Side-chain swaps in a minibinder against a DUF2795 domain-containing protein

The surface covered by the binder consisted of two helical stretches and their adjoining loops on a DUF2795 domain-containing protein from Methanomicrobiales. It offered small alanine and serine side chains, a glutamine, exposed backbone groups and flanking lysines.

Target sequence: MRDAPTLVVRSMPEERPSVKGGQASAAQAASVEALSASAFQKFLGGMDYPAGKQDMISHAQKNKAPDAVIQVLEMFEDKTYHSAADVSKEFGRVK

Starting binder, 71 residues: RSSATKKEVRELLIEILDIVKEKRESGDSGLSEEELQDIQDGAENLLDNVDNDDDPDALFELAKKIYAEVT

In silico complex, binder last:
Amino acid sequence: MRDAPTLVVRSMPEERPSVKGGQASAAQAASVEALSASAFQKFLGGMDYPAGKQDMISHAQKNKAPDAVIQVLEMFEDKTYHSAADVSKEFGRVK
Amino acid sequence: RSSATKKEVRELLIEILDIVKEKRESGDSGLSEEELQDIQDGAENLLDNVDNDDDPDALFELAKKIYAEVT
Repeated sequence: MRDAPTLVVRSMPEERPSVKGGQASAAQAASVEALSASAFQKFLGGMDYPAGKQDMISHAQKNKAPDAVIQVLEMFEDKTYHSAADVSKEFGRVK
Repeated sequence: RSSATKKEVRELLIEILDIVKEKRESGDSGLSEEELQDIQDGAENLLDNVDNDDDPDALFELAKKIYAEVT
């Protein structure tokens, strides 16, 4: 039934209220839509490739990435990414 | 344009950084300081990756997206 029941609640019970002043659930969804390519790339700075999906999520969390970045990464296919170019292609597909 | 070189990617990223600098100095960018910093940081990250990446076309497309953010 649930496609990713554990990821959104890695540390919390259900959909995380936006910590960036989520204003509303619609605003939280708009945060992902508003996430710029440059902001996304910023939080993957220093990433070592090859890397898996979880590796990128862990790296972004270490860089204090906002929830929008993590949500986008959770939409990535669970495979090995070999370069920033690979990541940018997947970002364009998902976003 | 169906292909790009690493030099072309690098040159576009450097241009992005120059535009960010100009907009910060002029103060009339229409972008917040946070947005300008994100653009600078993202472009610098891609510059660090361009030499190690074997798909300059994908990086060029990404750089064009960042360019659109600052123009």

All structures and binding outcomes described here were predicted from modeled interfaces, and none was measured.

In the starting complex, the binder's second helix lay against target Ser38, Gln41 and Lys42, and its third helix ran from target Ala85 and Ser88 to Ala37. The connecting loop met target Ser83, Ala84, Ala85 and Lys89. Each mutant was made from, and compared with, the best binder so far, called the current lead.

Swapping Gly42 to Asn in the binder's second helix gave a mutant predicted to bind more weakly. Glycine had only grazed target Ser38, Gln41 and Lys42, whereas asparagine hydrogen-bonded to Ser38 and the Ala37 backbone. However, the binder shifted, its Asp41 lost the salt bridge to target Lys42, and its Asn45 lost a hydrogen bond to the target Gln41 backbone. This close approach probably left little room for a side chain.

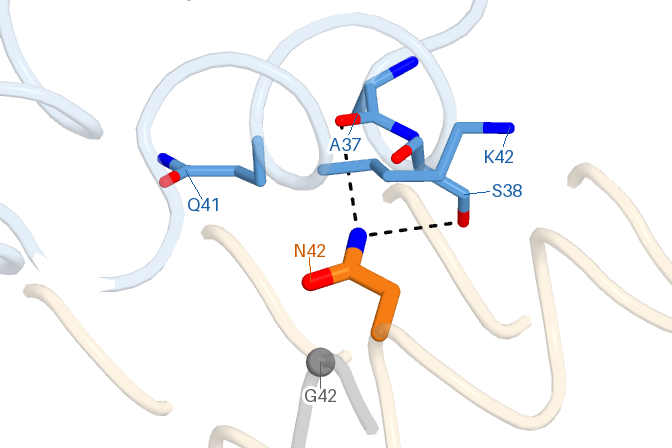
Binder Gly42 to Asn, with the old residue in gray, the new one in orange and target Ala37, Ser38, Gln41 and Lys42 in blue. Throughout, dashed lines are the polar contacts of just the one model drawn; a bond that most other predictions lack is treated as absent in the text.

With Asn52 to Lys, at the end of the second helix, the binder was predicted to bind more tightly. Neither residue made lasting contact with the target, although binder Ile66 gained packing against target Ala37. How the swap caused this was unclear. The mutant became the current lead.

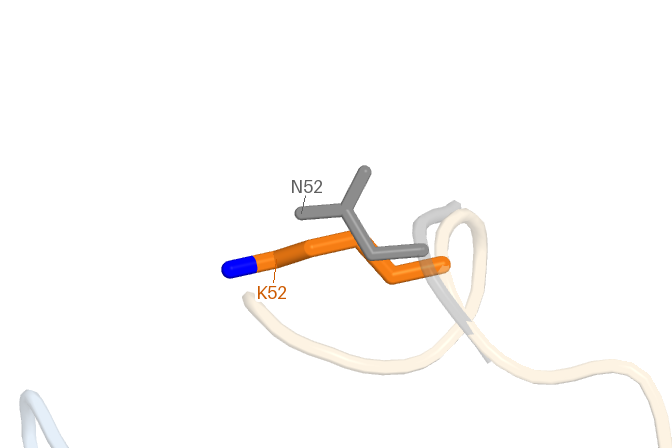
Binder Asn52 to Lys, with no target residue close enough to draw.

The loop mutant Asp55 to Leu was predicted to bind much more weakly. Aspartate had rested against target Ala85 and formed a salt bridge with target Lys89. Leucine could not pair with that charge and only brushed Ala85, while binder Asp53 lost its hydrogen bond to the Ala85 backbone. The charge pair may have helped seat the whole loop.

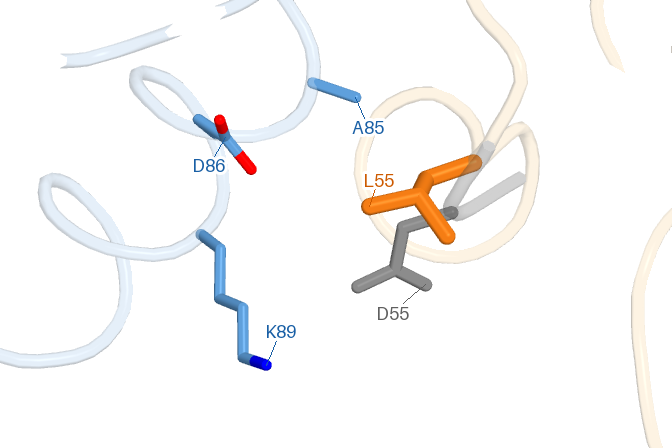
Binder Asp55 to Leu beside target Ala85, Asp86 and Lys89.

Leu62 to Phe, in the third helix, left predicted binding about the same. The larger ring kept leucine's contacts with target Gln41, Ser88 and Phe91 and also reached Ala37 and Phe40. As the binder shifted, its Lys65 met target Ala37 and its Asn45 traded a hydrogen bond to target Gln41 for packing. Gains and losses may have balanced, and the swap was not kept.

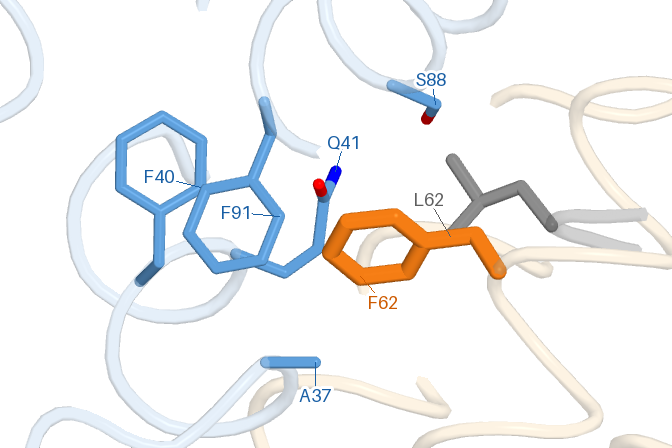
Binder Leu62 to Phe among target Ala37, Phe40, Gln41, Ser88 and Phe91.

The Asp28 to Arg mutant was predicted to bind about as tightly as the current lead. This position, in the loop after the first helix, stayed off the target with either charge.

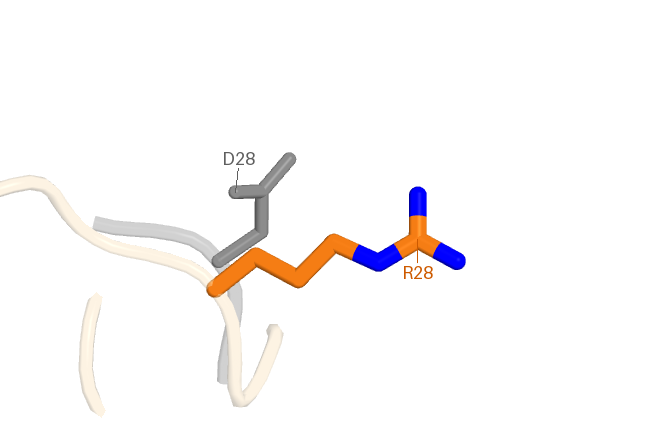
Binder Asp28 to Arg, with the old binder overlaid on the new pose.

Combining Ile14 to Arg, in the first helix, with Asp28 to Arg also left predicted binding essentially unchanged. Neither position engaged the target before or after, and neither swap was retained.

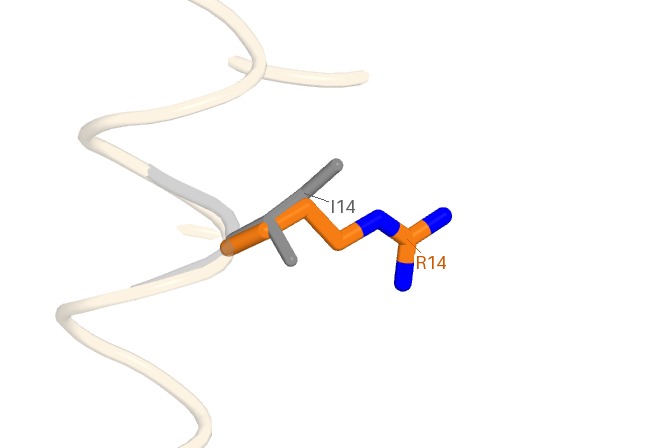
Binder Ile14 to Arg, with no target residue nearby.

Arg1 to Ser, at the amino terminus, yielded a binder predicted to bind more tightly. The swap removed a positive charge, but neither side chain held a target contact, so the interface offered no explanation. Ser1 joined Lys52 in the current lead.

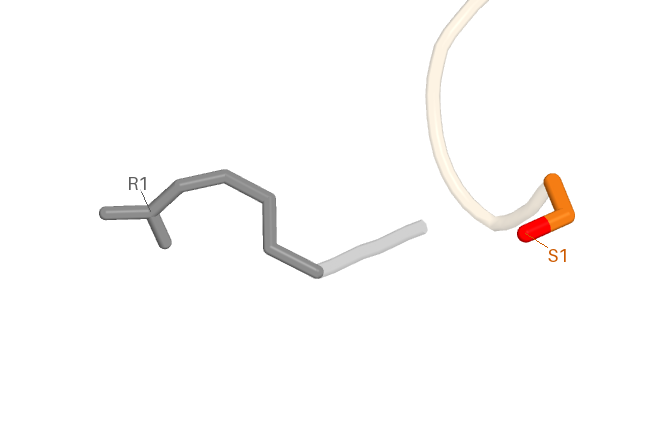
Binder Arg1 to Ser, with the old binder overlaid on the new pose.

The Leu59 to Phe mutant, altered in the third helix, was predicted to bind much more weakly. Both residues lay against target Ala84 and Ala85, so the contacts alone did not account for the drop. A rigid ring may have fitted these small residues less well than leucine did.

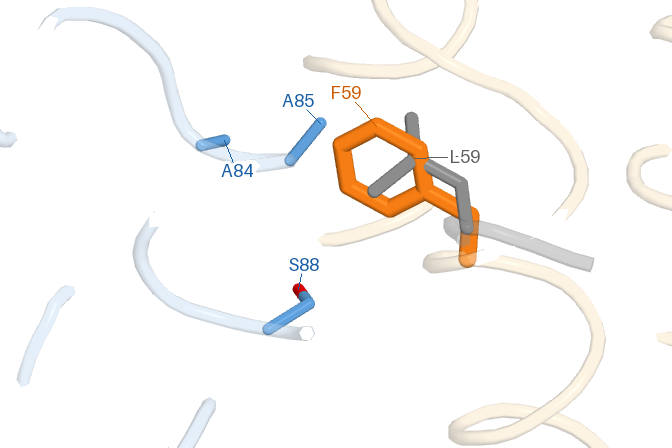
Binder Leu59 to Phe facing target Ala84, Ala85 and Ser88.

With Asp53 to Phe in the connecting loop, the binder was predicted to bind far more weakly. Aspartate had hydrogen-bonded to target Ser83 and the backbone of Ala84 and Ala85, at the start of a helix, where free amide groups typically welcome a carboxylate. Phenylalanine could not supply such bonds, though its contacts remained unknown because the mutant could not be placed reliably.

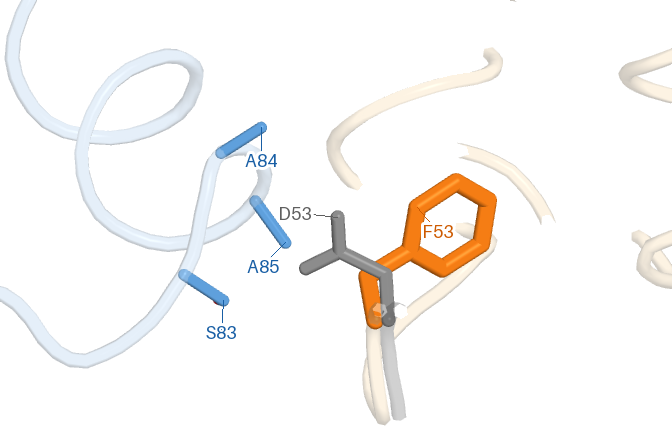
Binder Asp53 to Phe with target Ser83, Ala84 and Ala85.

A mutant carrying Ile39 to Gln and Asn49 to Met, both in the second helix, was predicted to bind much more weakly. Glutamine gave up most of isoleucine's contact with target Ser38, while methionine still touched target Ala84 and added target Tyr49. Binder Glu69 gained contact with target Ser36, but target Gln41 lost its backbone hydrogen bond with binder Asn45 and its packing with binder Leu62. The effects of the two swaps could not be separated.

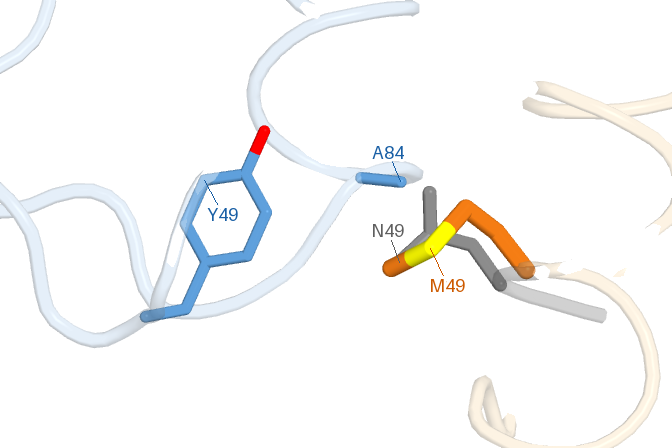
Binder Asn49 to Met near target Tyr49 and Ala84.

Tyr67 to Phe made no appreciable difference to predicted binding. It removed a hydroxyl from a third-helix position where neither ring engaged the target, and the current lead kept tyrosine.

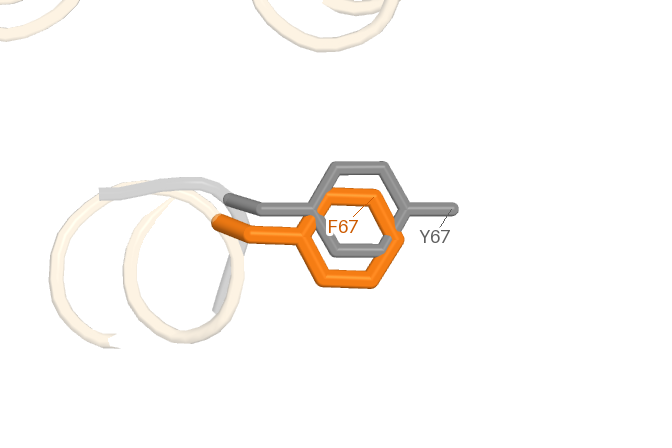
Binder Tyr67 to Phe, with no target residue in range.

Swapping Lys65 to Ala in the third helix gave a binder predicted to bind far more weakly. Lysine had only skimmed target Ala37 and Gly92. Alanine lost even that, and binder Asp53 no longer packed against target Ala85. These modest changes did not fully explain so large a drop.

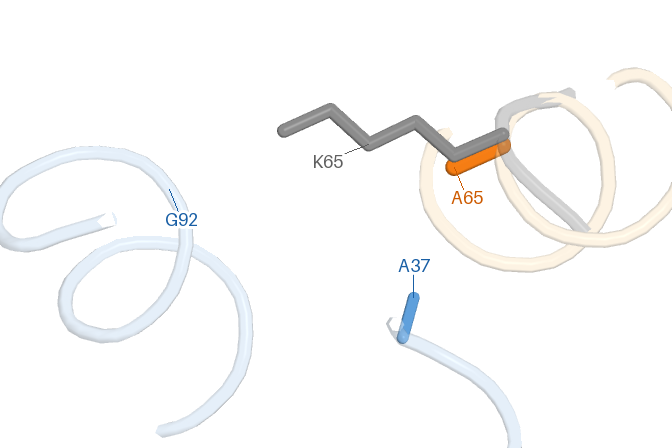
Binder Lys65 to Ala near target Ala37 and Gly92.

The mutant combining Glu8 to Asp and Asp53 to Glu was predicted to bind much more weakly. Position 8, in the first helix, stayed clear of the target. Glu53 kept hydrogen bonds to target Ser83 and the Ala85 backbone but lost its hold on Ala84, and binder Leu59 parted from target Ala85. The longer acid probably fitted the helix end poorly, although it was not tested alone.

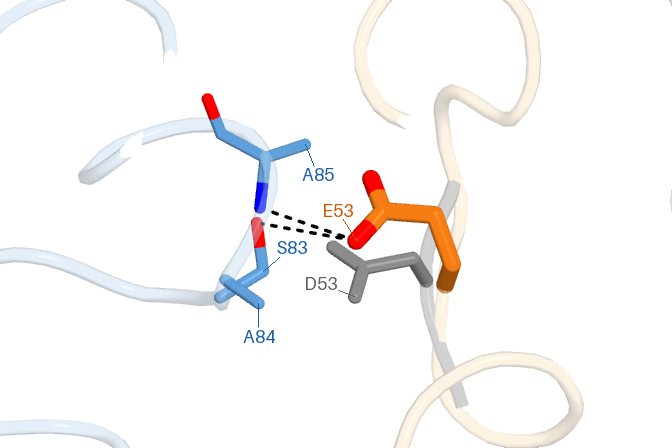
Binder Asp53 to Glu beside target Ser83, Ala84 and Ala85.

With Glu69 to Tyr, late in the third helix, the binder was predicted to bind far more weakly. Glutamate had hydrogen-bonded to the backbone of target Ala37 and Ser38 and to the Ser38 side chain. Tyrosine instead leaned on target Ser31 and Ala34, which apparently could not make up for the lost polar anchor.

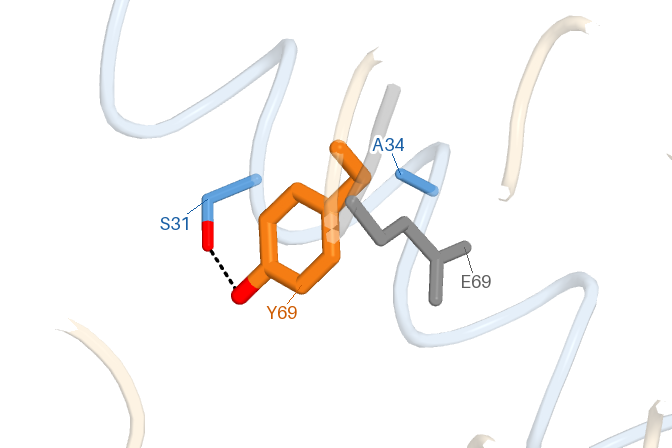
Binder Glu69 to Tyr near target Ser31 and Ala34, with the old binder overlaid on the new pose.

Ser3 to Pro, near the amino terminus, together with Leu62 to Phe gave a mutant predicted to bind more tightly. Position 3 made no lasting target contact in either form. Phe62 kept leucine's packing against target Gln41 and Ser88 and extended it to Ala37 and Phe91. Binder Asn45 and Lys65 settled against target Gln41 and Ala37, respectively, this time without the loss of a hydrogen bond. Fuller packing may have helped, but Phe62 alone had been neutral in an earlier lead, so neither swap could take sole credit. Both entered the current lead.

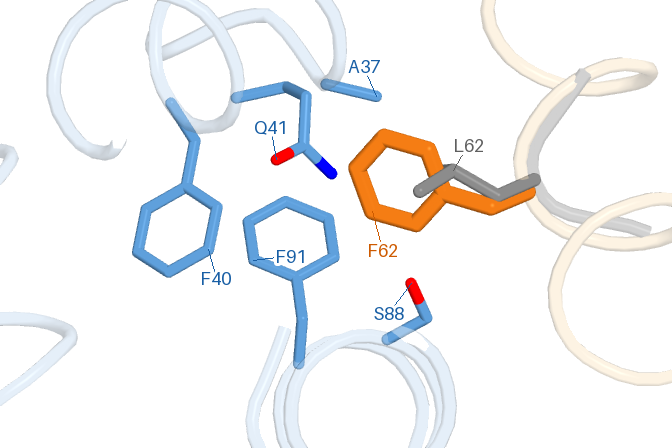
Binder Leu62 to Phe with target Ala37, Phe40, Gln41, Ser88 and Phe91.

The mutant with Asn49 to Leu and Lys65 to Gln was predicted to bind much more weakly. The new residues still touched target Ala84 and Ala37, respectively, and binder Ile66 and Glu69 gained packing. However, binder Asp53 lost its hydrogen bond to target Ser83.

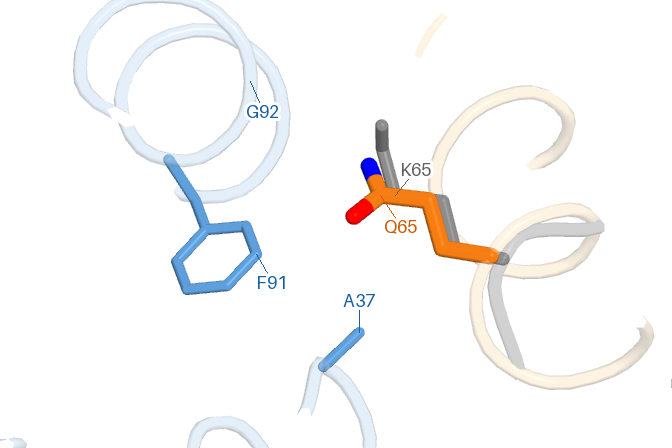
Binder Lys65 to Gln near target Ala37, Phe91 and Gly92.

When Ser26 to Thr, in the first helix, accompanied Asn49 to Leu, the binder was again predicted to bind far more weakly. Position 26 stayed off the interface, and Leu49 remained against target Ala84. The bond from binder Asp53 to target Ser83 disappeared once more, as did contact between binder Asn45 and target Gly45.

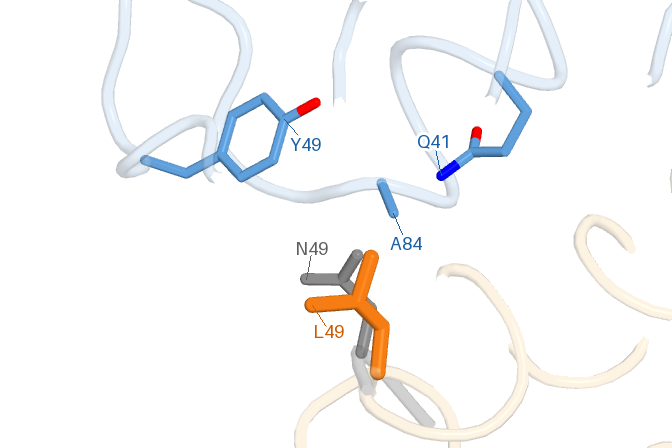
Binder Asn49 to Leu near target Gln41, Tyr49 and Ala84.

Asn49 to Leu on its own produced a mutant predicted to bind much more weakly, so this swap was sufficient for a large loss. Contact with target Ala84 persisted, and binder Phe62, Ile66 and Glu69 gained packing against target Phe40, Ala37 and Ser36, respectively. Yet binder Asp53 again lost its bond to target Ser83. Asparagine may have supported the neighboring polar contacts in a way that leucine, and perhaps methionine, could not.

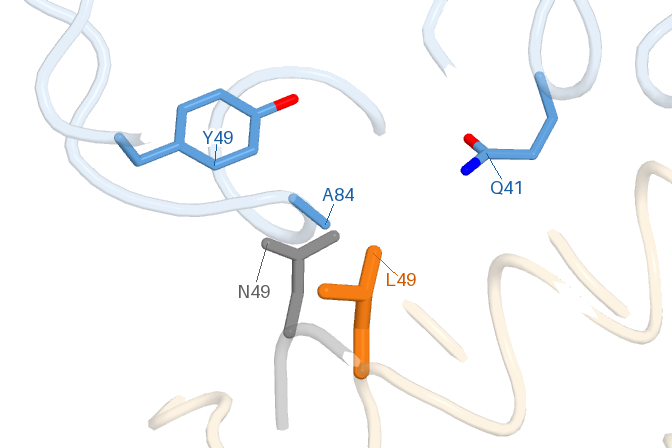
Binder Asn49 to Leu with target Gln41, Tyr49 and Ala84.

The best design overall carried Arg1 to Ser, Ser3 to Pro, Asn52 to Lys and Leu62 to Phe. It was predicted to bind far more tightly than the starting binder, and its interface was modeled with confidence.

Final binder: SSPATKKEVRELLIEILDIVKEKRESGDSGLSEEELQDIQDGAENLLDNVDKDDDPDALFEFAKKIYAEVT

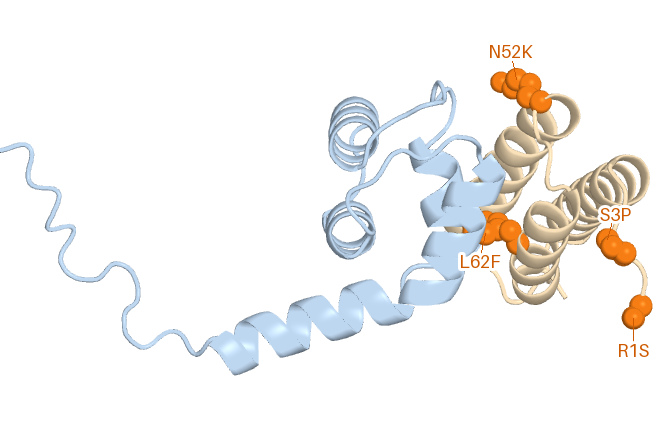
The final complex, with the target in pale blue, the binder in pale orange and side chains that differ from the start as orange spheres.

The predictions favored a binder with acidic anchors: Asp53 at target Ser83, Ala84 and Ala85, Glu69 at target Ala37 and Ser38, and Asp55 at target Lys89. Binder Asp38 and Asp41 also paired with target Lys42, and Asn45 bonded to target Gln41, though these were never varied. Between the anchors, the preferred binder residues were a minimal glycine at 42, a polar asparagine at 49, an aliphatic leucine at 59 and a long lysine at 65, with room for an aromatic ring at 62. Some swaps outside the interface accompanied gains that their own contacts did not explain. The predictions disfavored added bulk at 42 or 59, truncation at 65, and hydrophobic or aromatic replacements at 49, 53, 55 or 69, even where these brought new packing.